# Recognizing a lysine-specific metallo-endopeptidase domain

A site that mixes an exposed strand, aromatic rings and charges of both signs poses a problem of compensation: polar groups that give up water need suitable partners in return. Here that site belongs to a lysine-specific metallo-endopeptidase domain-containing protein from Oscillatoriales, and its partner is a 67-residue minibinder. All structures and binding outcomes described here come from computational prediction rather than measurement.

Target sequence: MAKVTYTNFDNNDRRLNEAQKAFNEVRLLLGKANKALMDCVNGDPSQQQSQQSLYEKWFGQYNENNRTQVYGIIHNMLIQLRDKSVTINHDGADCKARDYAYVDAPGGGLRDGVTIFLCNQFFAAPLYGKNSQVGIILHEITHLVGNTEDHKYGETECKRLAQENPNMARNNADNYEFYIESFKTTTR

Starting binder: QPNKVATGPHTKEEMLALLRKLLLEALGTEKAKEIDAFIAKLNKMPEKEVRKEFNKTGDQVDEIRKQ

Co-folded model of the target and the binder:
């Protein structure tokens, strides 16, 4: 029952095209991250080595039980955004001027779907990179689906967290965001 | 308990850049000198205190925008 509905966008609104592009990219990256975590176990030896090494960069020493926890969260993010009802709303009632986005998931997401409310700062953000449209959506959905918290922000602190406290890294939203974003295709 | 979690800037530098932009839009560019002085004052504070002020001033900006 995968259905994506875009609401509160004007006809010919360029922001609708931006929202569609960003959301499609989020689903693509989640698919790639999901496959990479499967390759940690099911890949050939070279794939296992490379994907386990990438896992360790963001989540700490590779351990199959810990990988399975991370896989569960990322797989559920993919299911929520690909296979369940998703509404993408422009300028929801609770949007503040400083907000990028917020999410609302009655019943906790996976059963009842999700609404992603895109606020003004989302449309001022780039597609990729620091505080990006893709990163904003990934970060919020990781909170919803994984019950992650915001222990650390930024690439340097998140990599340090992975090495020094892997348990906390597996509960940190930015660690998921940076892992998933690492599958983006490098373009200009 | 709401299922709504809003996302905003995370670092001190990001918060201050956005806050400056929002204040200029709300108060006008003729207030740039006063706004820059305020941002400079916040820049000397720890990130945790900047986040408190960012949210407080952000709410004031929202109030101004409602006219």
């Amino acid at each position: 029952m995968a259905k994506v509905t875009y609401t509160n966008f004007d006809n010919n609104d360029r922001r609708l095209n931006e929202a569609q592009k960003a959301f499609n990219e989020v689903r693509l990256l989640l698919g790639k991250a999901n496959k990479a975590l499967m390759d940690c176990v099911n890949g050939d030896p070279s794939q296992q080595q490379s994907q386990q090494s990438l896992y360790e960069k963001w989540f700490g020493q590779y351990n199959e039980n810990n990988r399975t926890q991370v896989y569960g969260i990322i797989h559920n993010m993919l299911i929520q955004l690909r296979d369940k009802s998703v509404t993408i709303n422009h300028d929801g009632a609770d949007c503040k001027a400083r907000d990028y986005a917020y999410v609302d998931a009655p019943g906790g997401g996976l059963r009842d779907g999700v609404t992603i409310f895109l606020c003004n700062q989302f449309f001022a953000a780039p597609l990729y990179g620091k505080n990006s449209q893709v990163g904003i959506i990934l970060h919020e959905i990781t909170h919803l689906v994984g019950n992650t918290e915001d222990h650390k922000y930024g690439e340097t602190e998140c990599k340090r967290l992975a090495q020094e406290n892997p348990n906390m890294a597996r509960n940190n939203a930015d660690n998921y965001e940076f892992y998933i974003e690492s599958f983006k295709t490098t373009t200009r | 308990q709401p299922n709504k979690v809003a996302t905003g800037p995370h670092t001190k530098e990001e918060m201050l850049a956005l806050l400056r932009k929002l204040l200029l839009e709300a108060l006008g560019t003729e207030k740039a000198k006063e706004i820059d002085a305020f941002i400079a004052k916040l820049n000397k504070m720890p990130e945790k205190e900047v986040r408190k002020e960012f949210n407080k001033t952000g709410d004031q900006v929202d109030e101004i925008r409602k006219q």

The binder pairs a short strand with target Y100, A101 and V103, while its first and third helices gather around target R98. Residues numbered above 67 are the target's, and the others mentioned are the binder's. Each trial modifies the reference, the best design up to that point.

## The helices around R98

Trial 1 makes G58→D in the third helix, where glycine only grazes target R98. Computed binding drops sharply. No reliable pose emerges, so contacts cannot explain the result, though there may be too little room for a side chain.

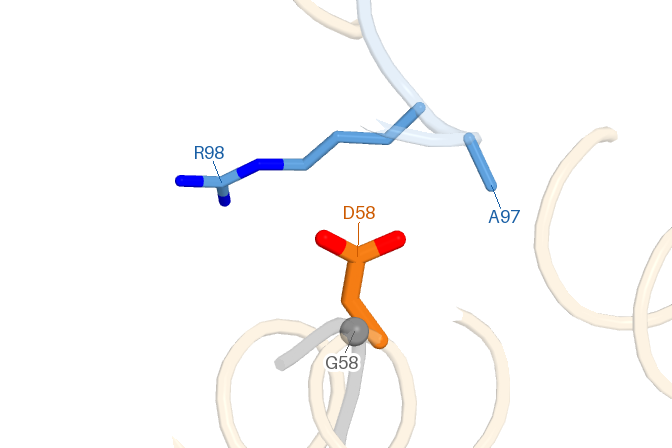
G58→D near target A97 and R98, with the old residue gray, the new one orange and target residues blue. In every panel, a dashed line is a polar contact in that particular model; the text follows the consensus of the predictions, so the two can differ.

Trial 2 combines K21→R/L22→I in the first helix, where lysine hydrogen-bonds to target Q121 and leucine rests against A97 and R98. The pair ranks lower. Both replacements keep those partners, while binder T7 loses packing against E140. A subtle change of shape may be responsible, but neither substitution can be singled out.

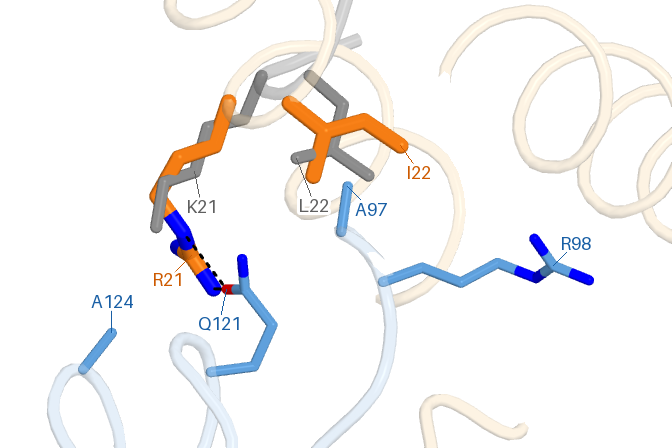
K21→R/L22→I with target A97, R98, Q121 and A124.

## The binder's N-terminal segment

In trial 3, H10→R replaces a loop histidine lying against target Y153. The substitution is predicted to be tolerated, without a gain, and is not retained. Arginine keeps Y153, touches H139 and forms salt bridges with D174 and E177. The cost of dehydrating these charges may offset their attraction.

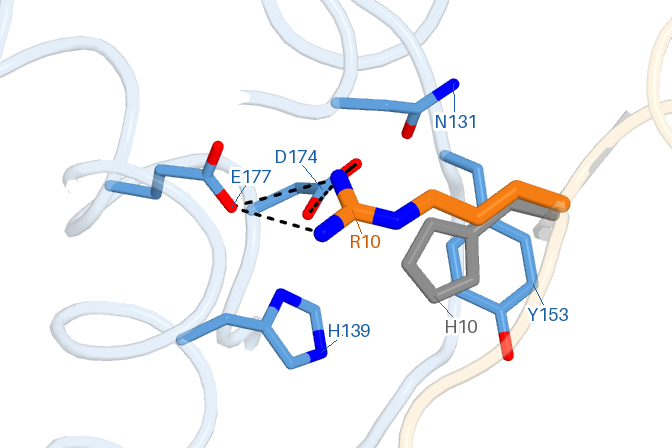
H10→R with target H139, Y153, D174 and E177.

Trial 4 introduces Q1→N at the terminus, where glutamine has no persistent target contact. Computed binding goes up, and this design becomes the reference. Asparagine hydrogen-bonds to target D94 and D104, while binder K4 gains a hydrogen bond to the D94 backbone and a salt bridge with D99. Although T7 loses packing against Y100, the shorter amide plausibly secures this end of the chain.

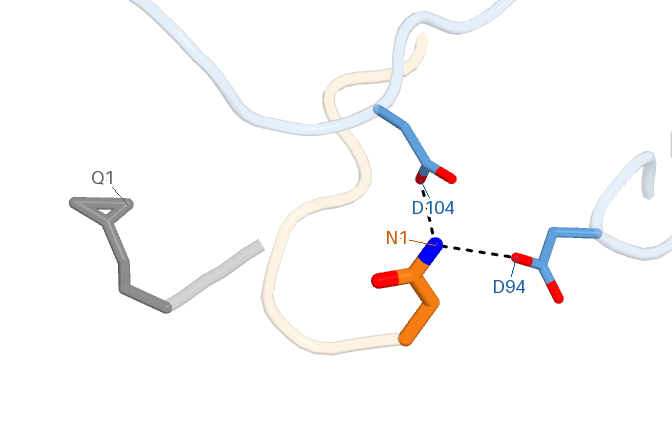
Q1→N with target D94 and D104, the old binder superimposed on the new pose.

## The third helix

Trial 5 makes N55→D, changing an amide that hydrogen-bonds to target R98. The ranking is essentially unchanged, and asparagine stays. Aspartate forms a salt bridge, which perhaps adds little because binder D59 and D62 already pair with that arginine.

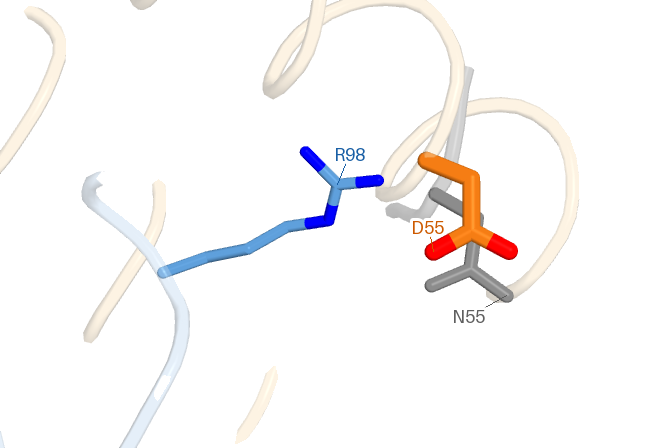
N55→D beside target R98.

Trial 6 replaces the same hydrogen-bonding amide through N55→Y. The result is a poorer predicted binder. Tyrosine leans on R98 without the hydrogen bond, and binder D62 loses its salt bridge there. Together, these variants suggest that position 55 suits a small polar partner for arginine.

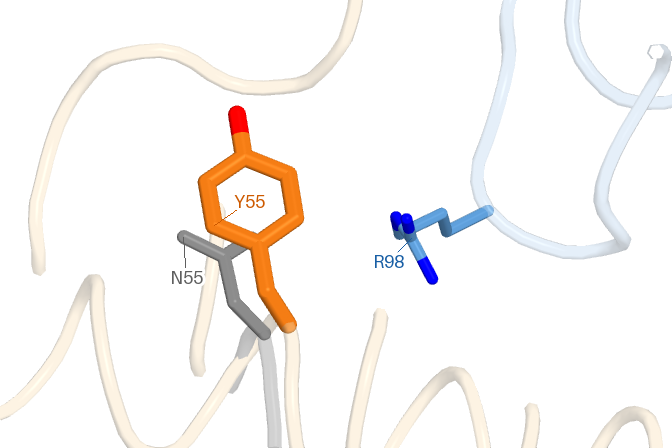
N55→Y beside target R98.

With G58→L, trial 7 returns to the glycine that skims R98. This is predicted to be severely damaging. Leucine contacts the arginine, but binder L22 loses its own packing there, and the T7 backbone loses its hydrogen bond to E140. Since acidic and hydrophobic replacements both fare badly, crowding is the likely common cause.

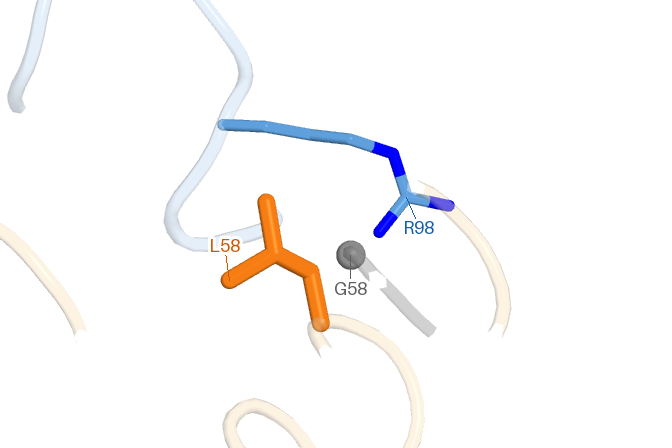
G58→L next to target R98.

## The first helix and the approach to the strand

Trial 8 reverses a charge with E14→K. The original glutamate, in the first helix, forms a salt bridge with target K130 and a hydrogen bond with N131. The variant ranks far lower. Lysine scarcely reaches either partner, and T7 loses packing against E140. Repulsion from K130 probably compounds the loss of the original bonds.

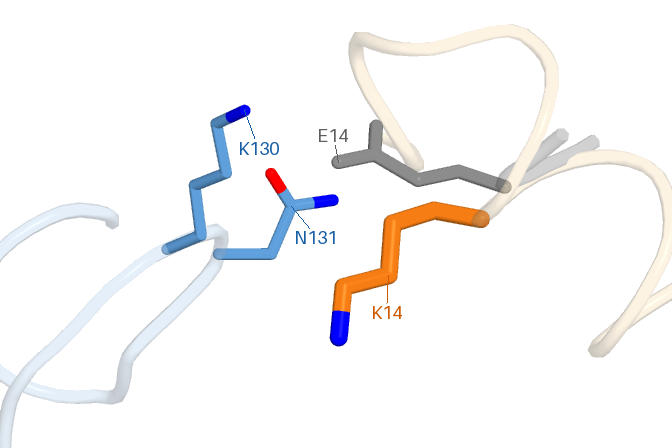
E14→K with target K130 and N131.

Trial 9 makes P9→L in the loop, where proline lightly brushes target R98 and Y100. Computed binding falls steeply. Leucine packs against Y100, but binder N1 and K4 lose their hydrogen bonds to D94, and K4 loses its bridge to D99. Proline's rigidity may help position the whole terminal segment.

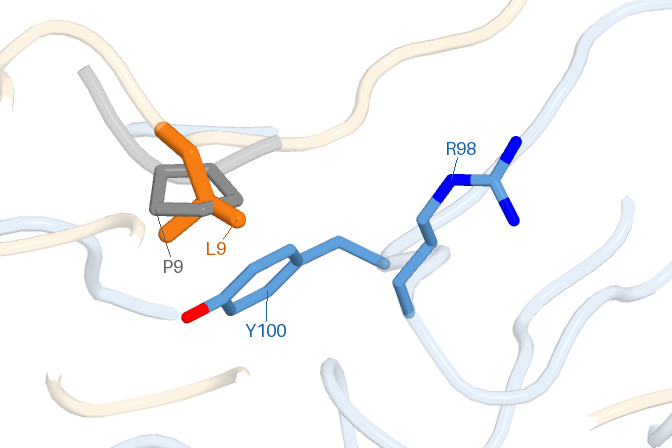
P9→L with target R98 and Y100.

In trial 10, T7→K alters a strand residue whose backbone pairs with target Y100 and A101 and bonds to E140, and whose side chain also hydrogen-bonds and packs with E140. The substitution is predicted to be damaging. The backbone bonds survive, and lysine trades the E140 side-chain contacts for packing on Y100, I136 and H139, a hydrogen bond to H139, and salt bridges with D174 and E177. These apparently fail to repay the cost of confining a flexible, charged group.

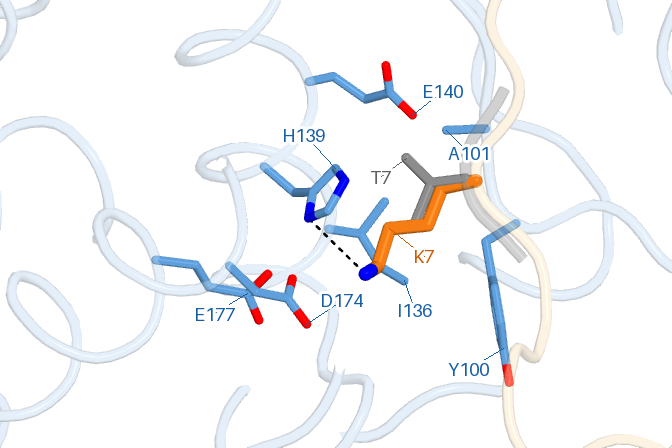
T7→K with target Y100, A101, I136, H139, E140, D174 and E177.

## Charged patches across the interface

Trial 11 makes F54→D, replacing a third-helix ring that lies against target R98. The design is a much poorer predicted binder. Aspartate forms a salt bridge with R98, yet K4 loses its bonds to D94 and D99, and the T7 backbone releases E140. The ring probably provides a supporting surface that a small charge cannot replace.

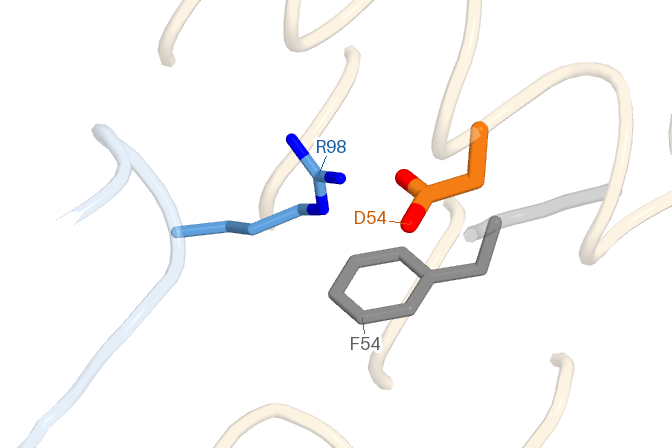
F54→D beside target R98.

Trial 12 pairs K4→R/H10→Q. The strand lysine engages target D94, D99 and Y102, while histidine touches Y153. Computed binding holds level, and the reference stands. Arginine preserves the lysine's interactions and adds packing on K96, and glutamine still meets Y153. Conserved charge and contacts plausibly explain the tie.

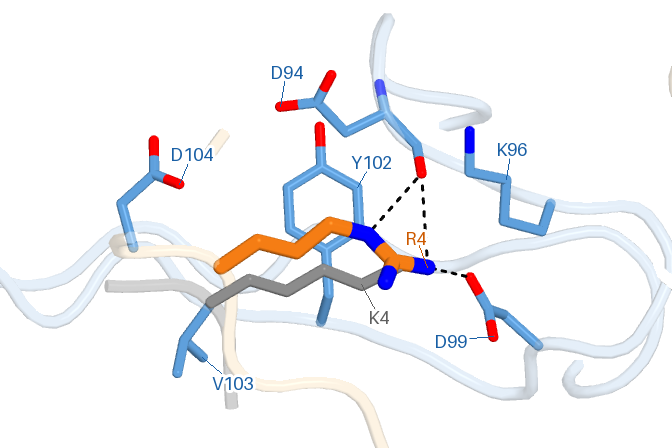
K4→R with target D94, K96, D99 and Y102.

Trial 13 combines H10→R/R65→I, replacing the histidine against target Y153 and a third-helix arginine against A97. The combination is predicted to be advantageous, and both substitutions enter the reference. R10 again contacts H139 and Y153 and bridges to D174 and E177, while I65 makes only glancing contact with A97. H10→R alone was neutral on an earlier reference and R65→I is untested alone, so the gain cannot be assigned to either.

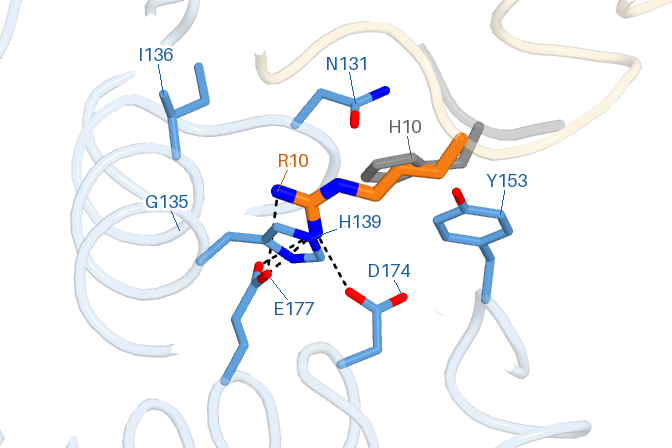
H10→R with target H139, Y153, D174 and E177.

Trial 14 adds a hydroxyl, through F54→Y, to the ring covering target R98. The variant ranks lower. Tyrosine keeps that packing and new polar contacts appear elsewhere, including a bridge from binder E13 to K130, but N55 loses its hydrogen bond to R98. As with aspartate, added polarity seems to disturb a position suited to a nonpolar ring.

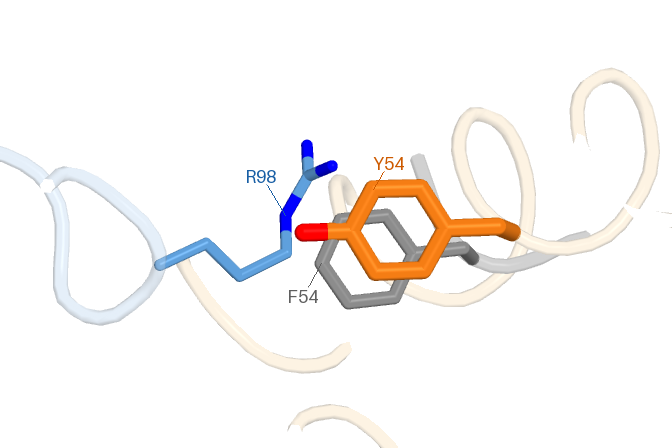
F54→Y beside target R98.

## The strand and its neighboring loop

Trial 15 makes T7→Y, replacing the threonine that pairs with target Y100 and A101, packs on Y100 and E140, and hydrogen-bonds to E140. Computed binding rises, and tyrosine is carried forward. The backbone bonds persist, while the ring lies among Y100, N131, I136, H139 and E140 and its hydroxyl bonds to N131. Binder R10 loses its E177 bridge but gains a hydrogen bond to H139. A rigid, neutral ring appears to fill this space better than threonine or lysine.

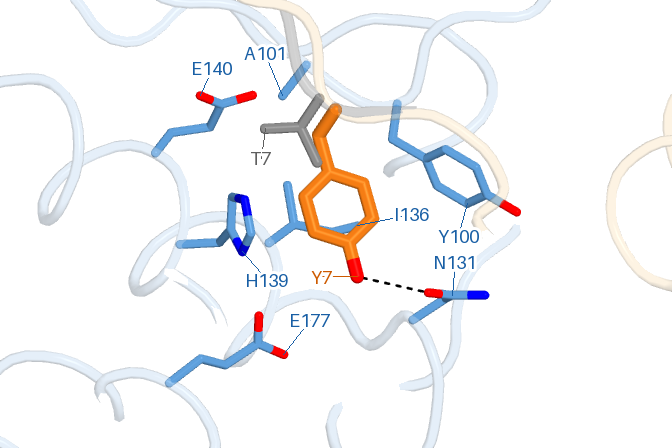
T7→Y with target Y100, A101, N131, I136, H139 and E140.

Trial 16 introduces V5→M at a strand position that shares backbone hydrogen bonds with target V103 and touches A105 and H143. The change is predicted to be tolerated but brings no advantage, so valine remains. Methionine keeps the same partners, suggesting that either hydrophobic side chain suffices.

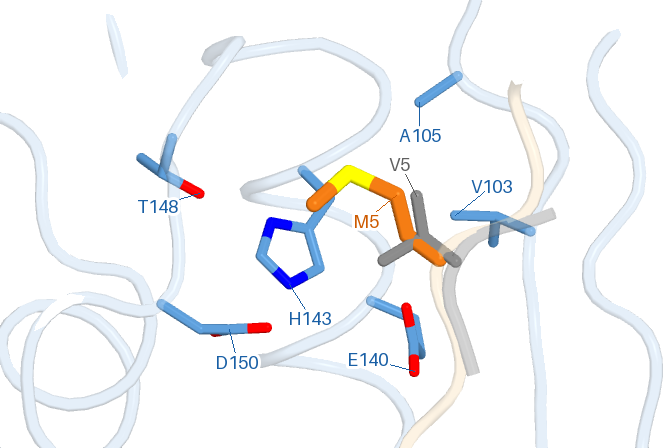
V5→M with target V103, A105 and H143.

Trial 17 combines K4→E/R10→Y. Lysine engages target D94, D99 and Y102, while arginine bonds to H139, bridges to D174 and rests on Y153. Computed binding goes down sharply. E4 has no lasting contact and Y10 keeps only Y153. Binder N1 also loses its bond to D94, and backbone pairing breaks between N3 and A105 and between Y7 and Y100. Removing positive charge near both acidic patches probably loosens the strand, although the individual effects cannot be separated.

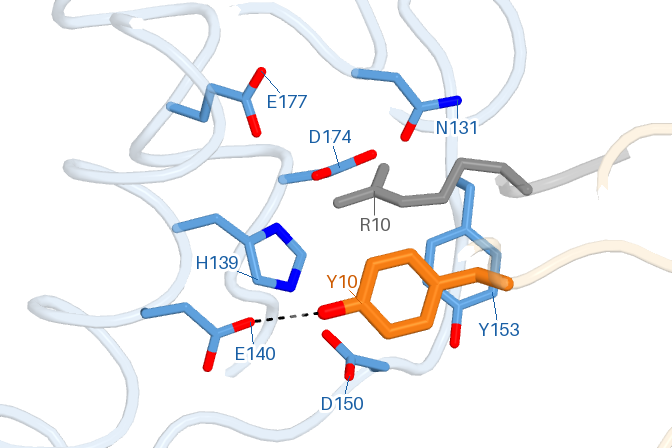
R10→Y with target H139, Y153 and D174.

## What the site favors

The best design is that of trial 15, carrying Q1→N/T7→Y/H10→R/R65→I. It ranks far above the starting binder and has a confidently predicted interface.

Final binder: NPNKVAYGPRTKEEMLALLRKLLLEALGTEKAKEIDAFIAKLNKMPEKEVRKEFNKTGDQVDEIIKQ

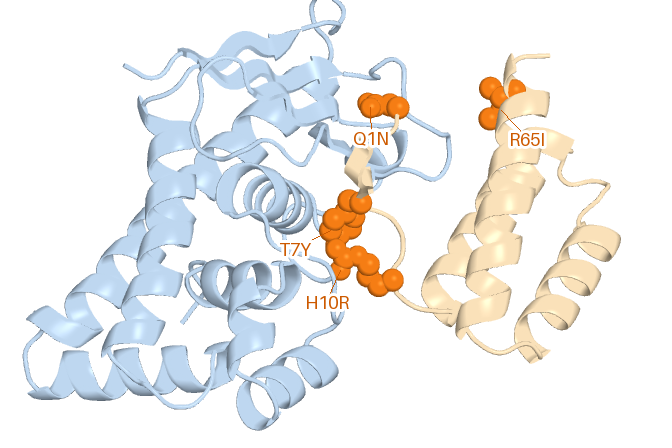
The final complex, with the target pale blue, the binder pale orange and side chains that differ from the start as orange spheres.

The predictions favor a binder strand paired with target Y100, A101 and V103, carrying a hydrophobic residue at position 5 and tyrosine at 7, with proline at 9 in the following loop. They favor asparagine at 1 and a positive side chain at 4 for the acidic patch around target D94, and glutamate at 14 opposite K130. Arginine at 10 suits target D174, although its predicted benefit appears only alongside isoleucine at 65.

Around target R98, the preferred arrangement keeps phenylalanine at 54, a small polar residue at 55 and glycine at 58, alongside the untested D59 and D62. The changes to avoid are a side chain at 58, bulk at 55, polarity at 54, leucine at 9, and lysine at 7 or 14. An added salt bridge alone is a poor guide to computed binding here, where shape and the preservation of neighboring bonds appear to matter more.